Designing a nanobody against a bacterial Bro-N domain-containing protein

A glutamate projects from a helix of the target, a bacterial Bro-N domain-containing protein, between a hydrophobic strand and a polar loop. The binder that meets this site is a nanobody. Every structure and outcome below is an in silico prediction, not a measurement.

Target sequence: MINEIVLFEANDKSIILPVKVSSDNVWLNRIQMAELFNRDVKTIGKHIANALKEEVDSSVVAKFATTASDGKIYQVDYYSLDMIISVGYRVKSERGVEFRRWANNVLKYLSCVDNNDC

Starting nanobody: EVQLVESGGGVVQPGGSLRLSCAASGFTFSDYTMYWYRQAAGIERELIATIYLDDQTYYVDSVKGRFTISRDNSENTMYLQMNSLRAEDTGLYYCARRRRGDSPRHYWGQGTLVTVSS

Residues are numbered sequentially along each chain, with no antibody scheme. At the start, the binder's Thr33 and Tyr35 in CDR1, Tyr52 in CDR2 and Arg98 in CDR3 surround that glutamate, the target's Glu35. CDR2 also reaches the target's strand at Ile16 and Leu17, while CDR3 follows the target's loop at Asn38 and Arg39. Each step makes one mutation in the incumbent, the best design so far.

1. What does P104L do in CDR3? It ranks worse than the starting design. The binder's Pro104 rests against the target's Asp12, whereas the leucine variant cannot be placed reliably on the target. Proline restricts the backbone, so it may help shape this loop.

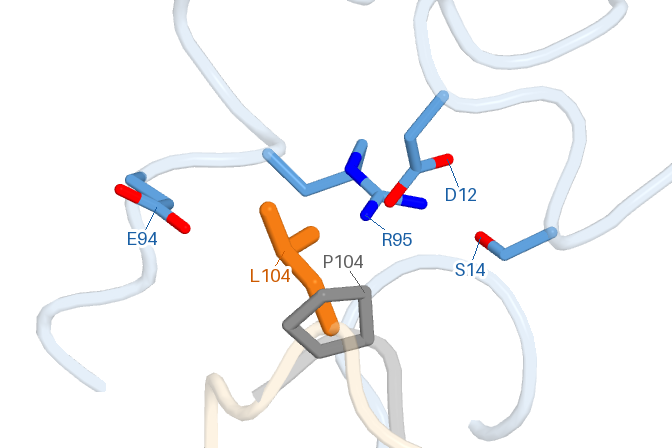
P104L near the target's Asp12, Ser14 and Arg95, with the old side chain gray, the new one orange and target residues blue. Each close-up shows one of several predicted models, with close polar atoms joined by dashes; the text counts only contacts that most of the models share.

2. How does H106T fare, further along CDR3? It underperforms in silico. The binder's His106 lies against the target's Ser14, and with threonine the binding arrangement becomes uncertain. The shorter, branched side chain may be unable to cover the same surface.

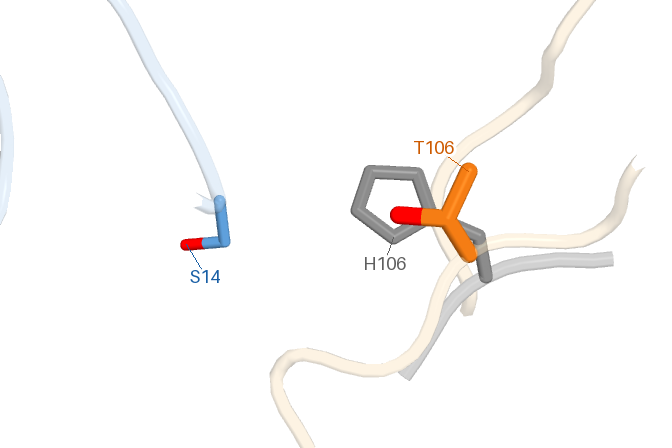
H106T beside the target's Ser14.

3. What follows when Y52G removes a CDR2 side chain? The design ranks lower. The binder's Tyr52 sits against the target's Leu17 and Glu35, bridging strand and helix. Glycine gives no dependable complex, plausibly because it empties that space and loosens the backbone.

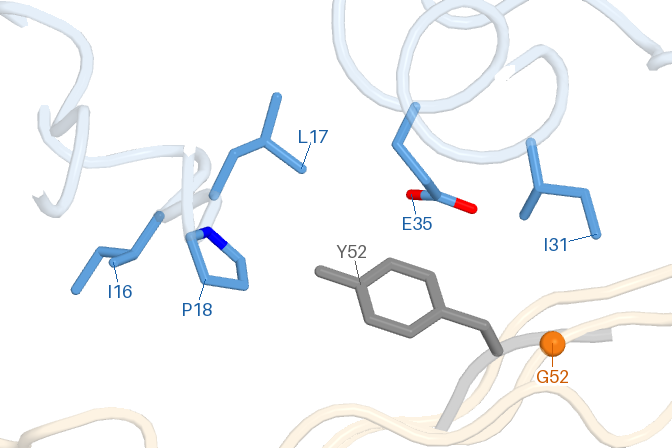
Y52G among the target's Leu17, Pro18, Ile31 and Glu35.

4. What comes of reversing a CDR3 charge with R99D? It ranks worse. The binder's Arg99 hydrogen-bonds to the target's Asn38 through its backbone, and the aspartate variant has no clear placement. Aspartate has the same backbone atoms, so that contact alone does not explain the result.

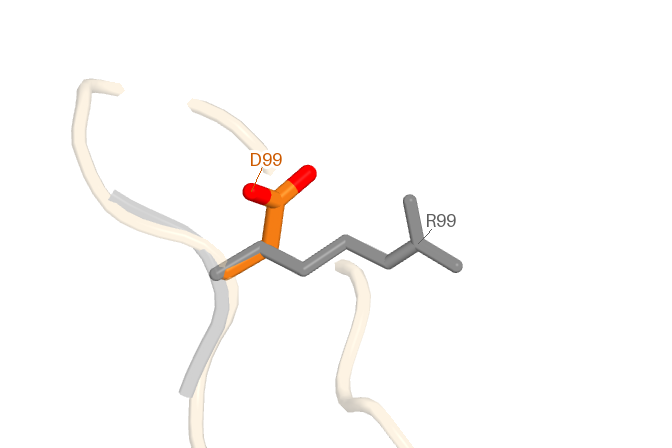
R99D, with no target residue near enough to be drawn.

5. Where does Y52L leave the design? It ranks lower than the incumbent. Leucine is hydrophobic, yet no trustworthy complex emerges when it replaces the ring that touches the target's Leu17 and Glu35. Together with the glycine result, this suggests a need for a broad aromatic face.

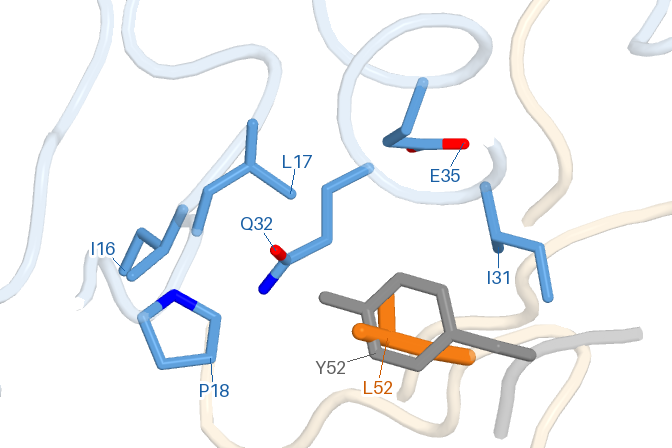
Y52L near the target's Leu17, Ile31, Gln32 and Glu35.

6. What is the effect of R98E in CDR3? It underperforms in silico, leaving the starting design as the incumbent. The binder's Arg98 forms a salt bridge with the target's Glu35, hydrogen-bonds to its backbone and leans on Ile15 and Asn38, despite the nearby positive charge of the target's Arg95. The glutamate variant cannot be positioned with confidence, probably because attraction to Glu35 turns into repulsion.

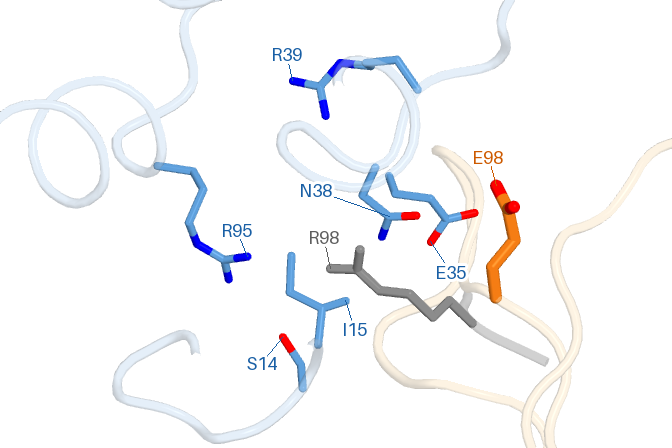
R98E laid onto the earlier design's pose, among the target's Ile15, Glu35, Asn38 and Arg95.

7. What happens when Y35F removes a CDR1 hydroxyl? The design ranks better and becomes the incumbent. The binder's Tyr35 hydrogen-bonds to the target's Glu35, while Phe35 instead settles against the target's Ile15. The binder's Tyr52 also gains contact with the target's Pro18, and its Arg98 gains a hydrogen bond to the target's Ser14. Nonpolar packing and these adjustments seem to outweigh the lost bond.

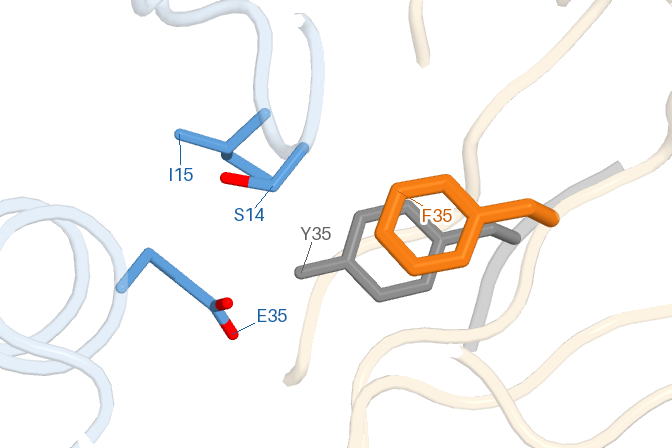
Y35F beside the target's Ser14, Ile15 and Glu35.

8. How does P104T compare with this incumbent? It ranks worse. The binder's Pro104 still touches the target's Asp12, and threonine leaves the complex poorly defined. With both a hydrophobic and a polar replacement falling short, proline's hold on the loop is a plausible explanation.

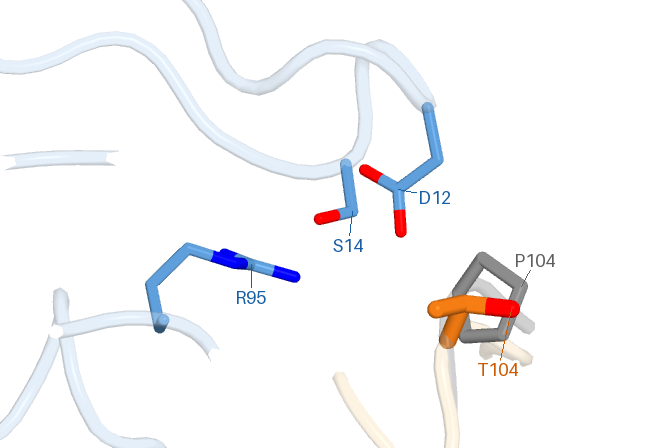
P104T near the target's Asp12, Ser14 and Arg95.

9. What does H106T do now that the binder carries Phe35? It ranks far lower than the incumbent. As before, histidine meets the target's Ser14 and threonine yields no reliable placement. That modest contact does not by itself account for so large a drop.

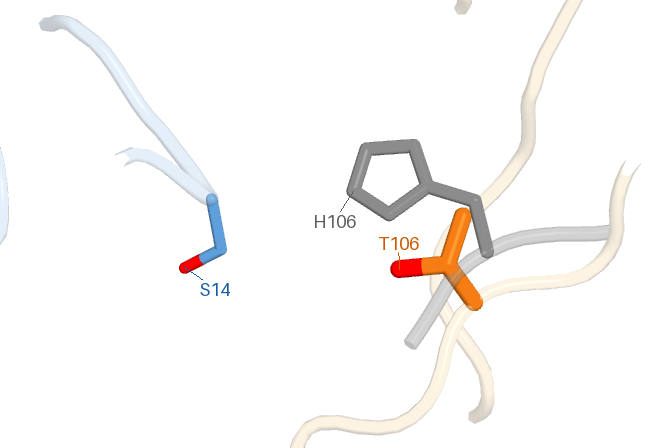
H106T next to the target's Ser14.

10. What happens when Y52F removes a CDR2 hydroxyl? It outperforms the incumbent in silico and is carried forward with Y35F. Just before this mutation, the binder's Tyr52 hydrogen-bonds to the backbone of the target's Ile16 and touches Pro18. Phe52 lies against the target's Leu17, Ile31 and Glu35. The binder's Leu53 also reaches the target's Val41, and its Gly101 backbone hydrogen-bonds to the target's Arg39. With no hydroxyl to satisfy, the ring may nestle more easily between strand and helix.

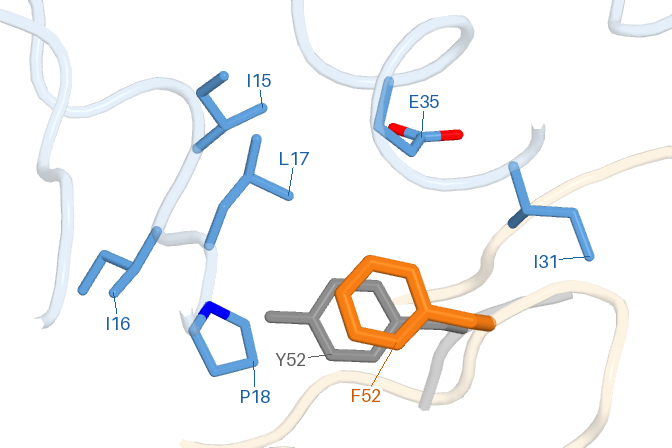
Y52F among the target's Ile16, Leu17, Pro18, Ile31 and Glu35.

11. How does the design respond to R98V? It ranks far worse. The binder's Arg98 engages the target's Ser14, Ile15, Glu35 and Asn38, but with valine no convincing complex appears. Valine would avoid repulsion from the target's Arg95, yet it presumably gives up too much in reach and in charge pairing with Glu35.

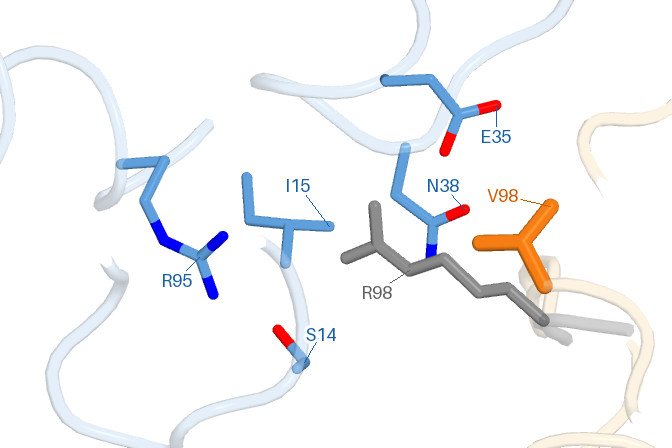
R98V laid onto the earlier design's pose, near the target's Ile15, Glu35, Asn38 and Arg95.

12. What does Y58V change in CDR2? The design ranks far higher, and the mutation joins the incumbent. The binder's Tyr58 covers the target's Leu7 and Ile16, whereas Val58 meets Ile16 and Pro18. In the binder's framework, Tyr37 gains a hydrogen bond to the backbone of the target's Lys13, and Leu47 reaches the target's Ile15. Meanwhile the binder's Leu53, Arg98 and Pro104 let go of the target's Val41, Ser14 and Asp12, respectively. The smaller side chain may let the framework sit closer to the strand.

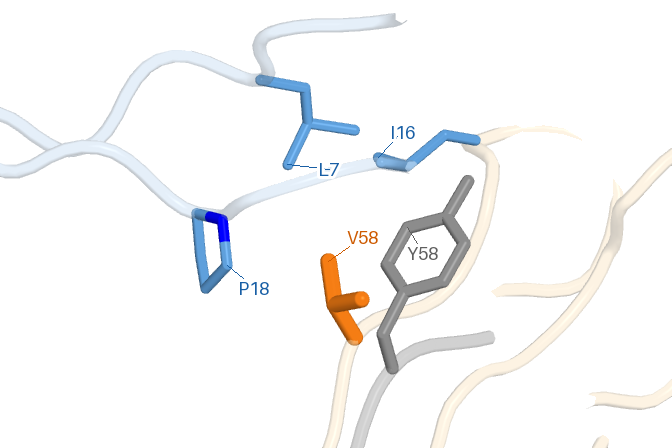
Y58V beside the target's Leu7, Ile16 and Pro18.

13. What about V58D at the same position? It underperforms in silico by a wide margin. The binder's Val58 rests on the target's Ile16 and Pro18, and aspartate leaves the placement unresolved. Burying a charge against these nonpolar side chains would likely strip away its water with nothing in return.

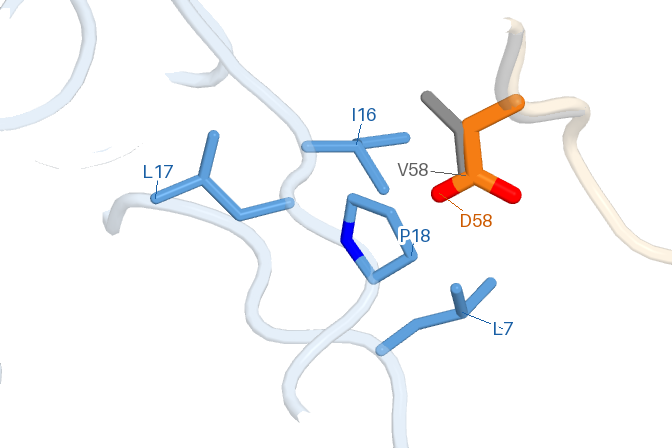
V58D laid onto the earlier design's pose, near the target's Leu7, Ile16, Leu17 and Pro18.

14. How does F35N fare in CDR1? It ranks lower. The binder's Phe35 touches the target's Ile15, while asparagine makes no lasting contact. The binder's Val60 picks up the target's Ile16, but its Tyr37 loses the bond to the target's Lys13, and its Arg98 and Arg99 lose their contacts with the target's Asn38. The ring may therefore help seat the wider interface.

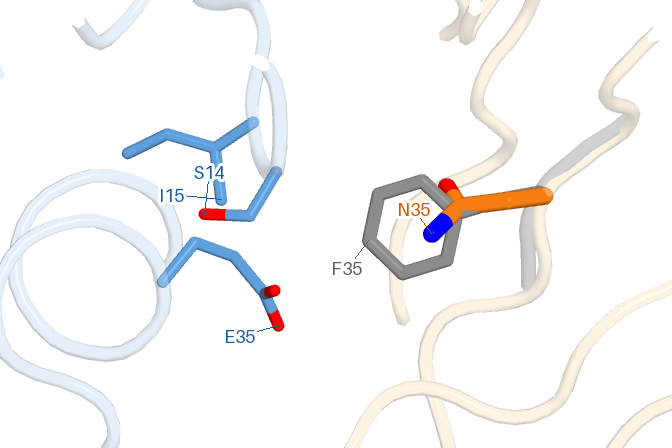
F35N near the target's Ser14, Ile15 and Glu35.

15. What does a neutral polar side chain do in R98N? This variant ranks far worse. Arginine ties the binder to the target's Ile15, Glu35 and Asn38, and asparagine gives no credible arrangement. The ability to hydrogen-bond is apparently insufficient without arginine's length and positive charge.

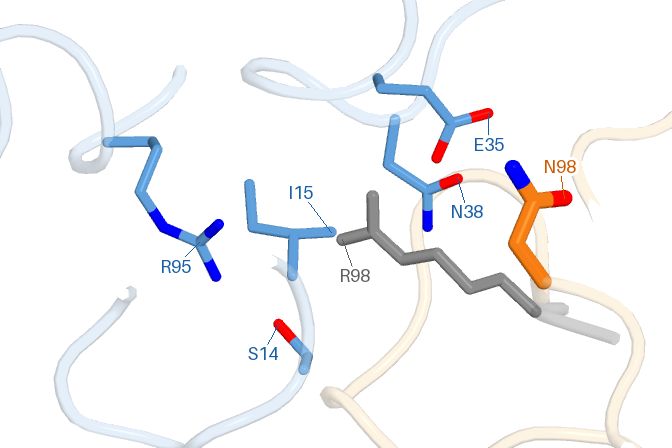
R98N laid onto the earlier design's pose, among the target's Ile15, Glu35, Asn38 and Arg95.

16. Where does R99K stand? It ranks about level, and the incumbent stays. Lysine keeps the backbone hydrogen bond to the target's Asn38. The binder's Pro104 regains the target's Asp12, while its Gly101 loses a bond to the backbone of Asn38. Given the earlier aspartate result, charge may matter more here than the exact side chain.

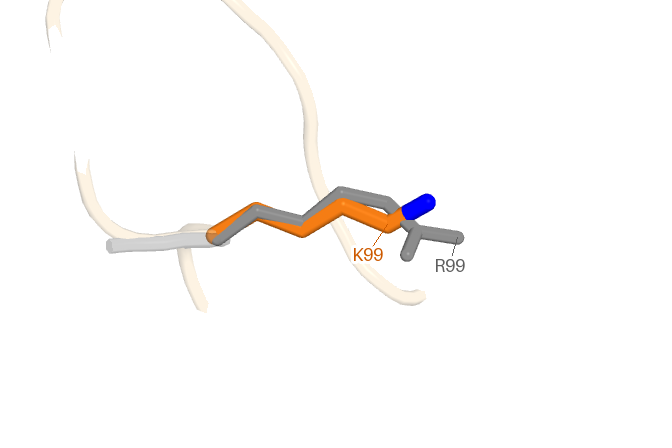
R99K, with no target residue close enough to appear.

17. What results from enlarging the CDR1 ring with F35W? The design ranks worse and is set aside. Like phenylalanine, tryptophan lies against the target's Ile15, and the binder's Val58 adds contact with the target's Leu7. These contacts do not explain the decline, though the larger ring may fit less comfortably.

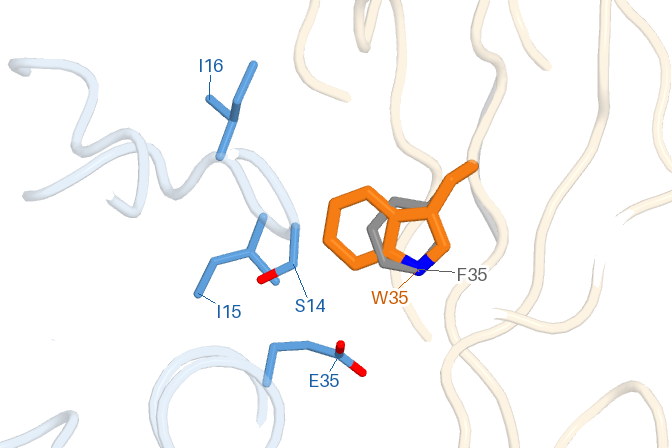
F35W beside the target's Ser14, Ile15, Ile16 and Glu35.

The best design overall carries Y35F+Y52F+Y58V. It ranks far better than the start, and its interface is predicted with confidence.

Final nanobody: EVQLVESGGGVVQPGGSLRLSCAASGFTFSDYTMFWYRQAAGIERELIATIFLDDQTVYVDSVKGRFTISRDNSENTMYLQMNSLRAEDTGLYYCARRRRGDSPRHYWGQGTLVTVSS

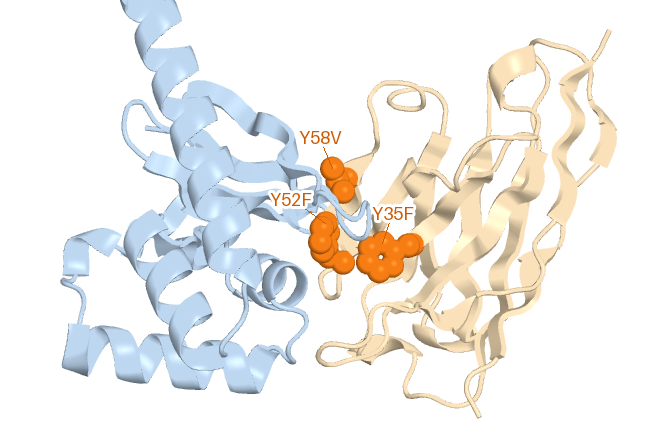
The whole final complex, with the target pale blue, the binder pale orange and the side chains of Y35F+Y52F+Y58V as orange spheres.

What does this target want from a binder? The predictions favor a long, positive side chain at binder position 98, where arginine pairs with the target's Glu35, joined by a hydrogen bond from the binder's Thr33. Along the target's polar loop, the backbones of binder residues 99 and 101 hold Asn38, and the binder's Asp102 pairs with the target's Arg39. Arginine and lysine serve about equally at position 99.

Over the target's Ile15 to Pro18 and Ile31, predicted binding is best with nonpolar side chains of the proper size: phenylalanine at binder positions 35 and 52, and compact valine at 58. The predictions also favor keeping the binder's Pro104 and His106, although both are tested only in earlier designs. They argue against acidic residues at 58, 98 or 99, short neutral ones at 98, loss of the ring at 35 or 52, and tryptophan at 35.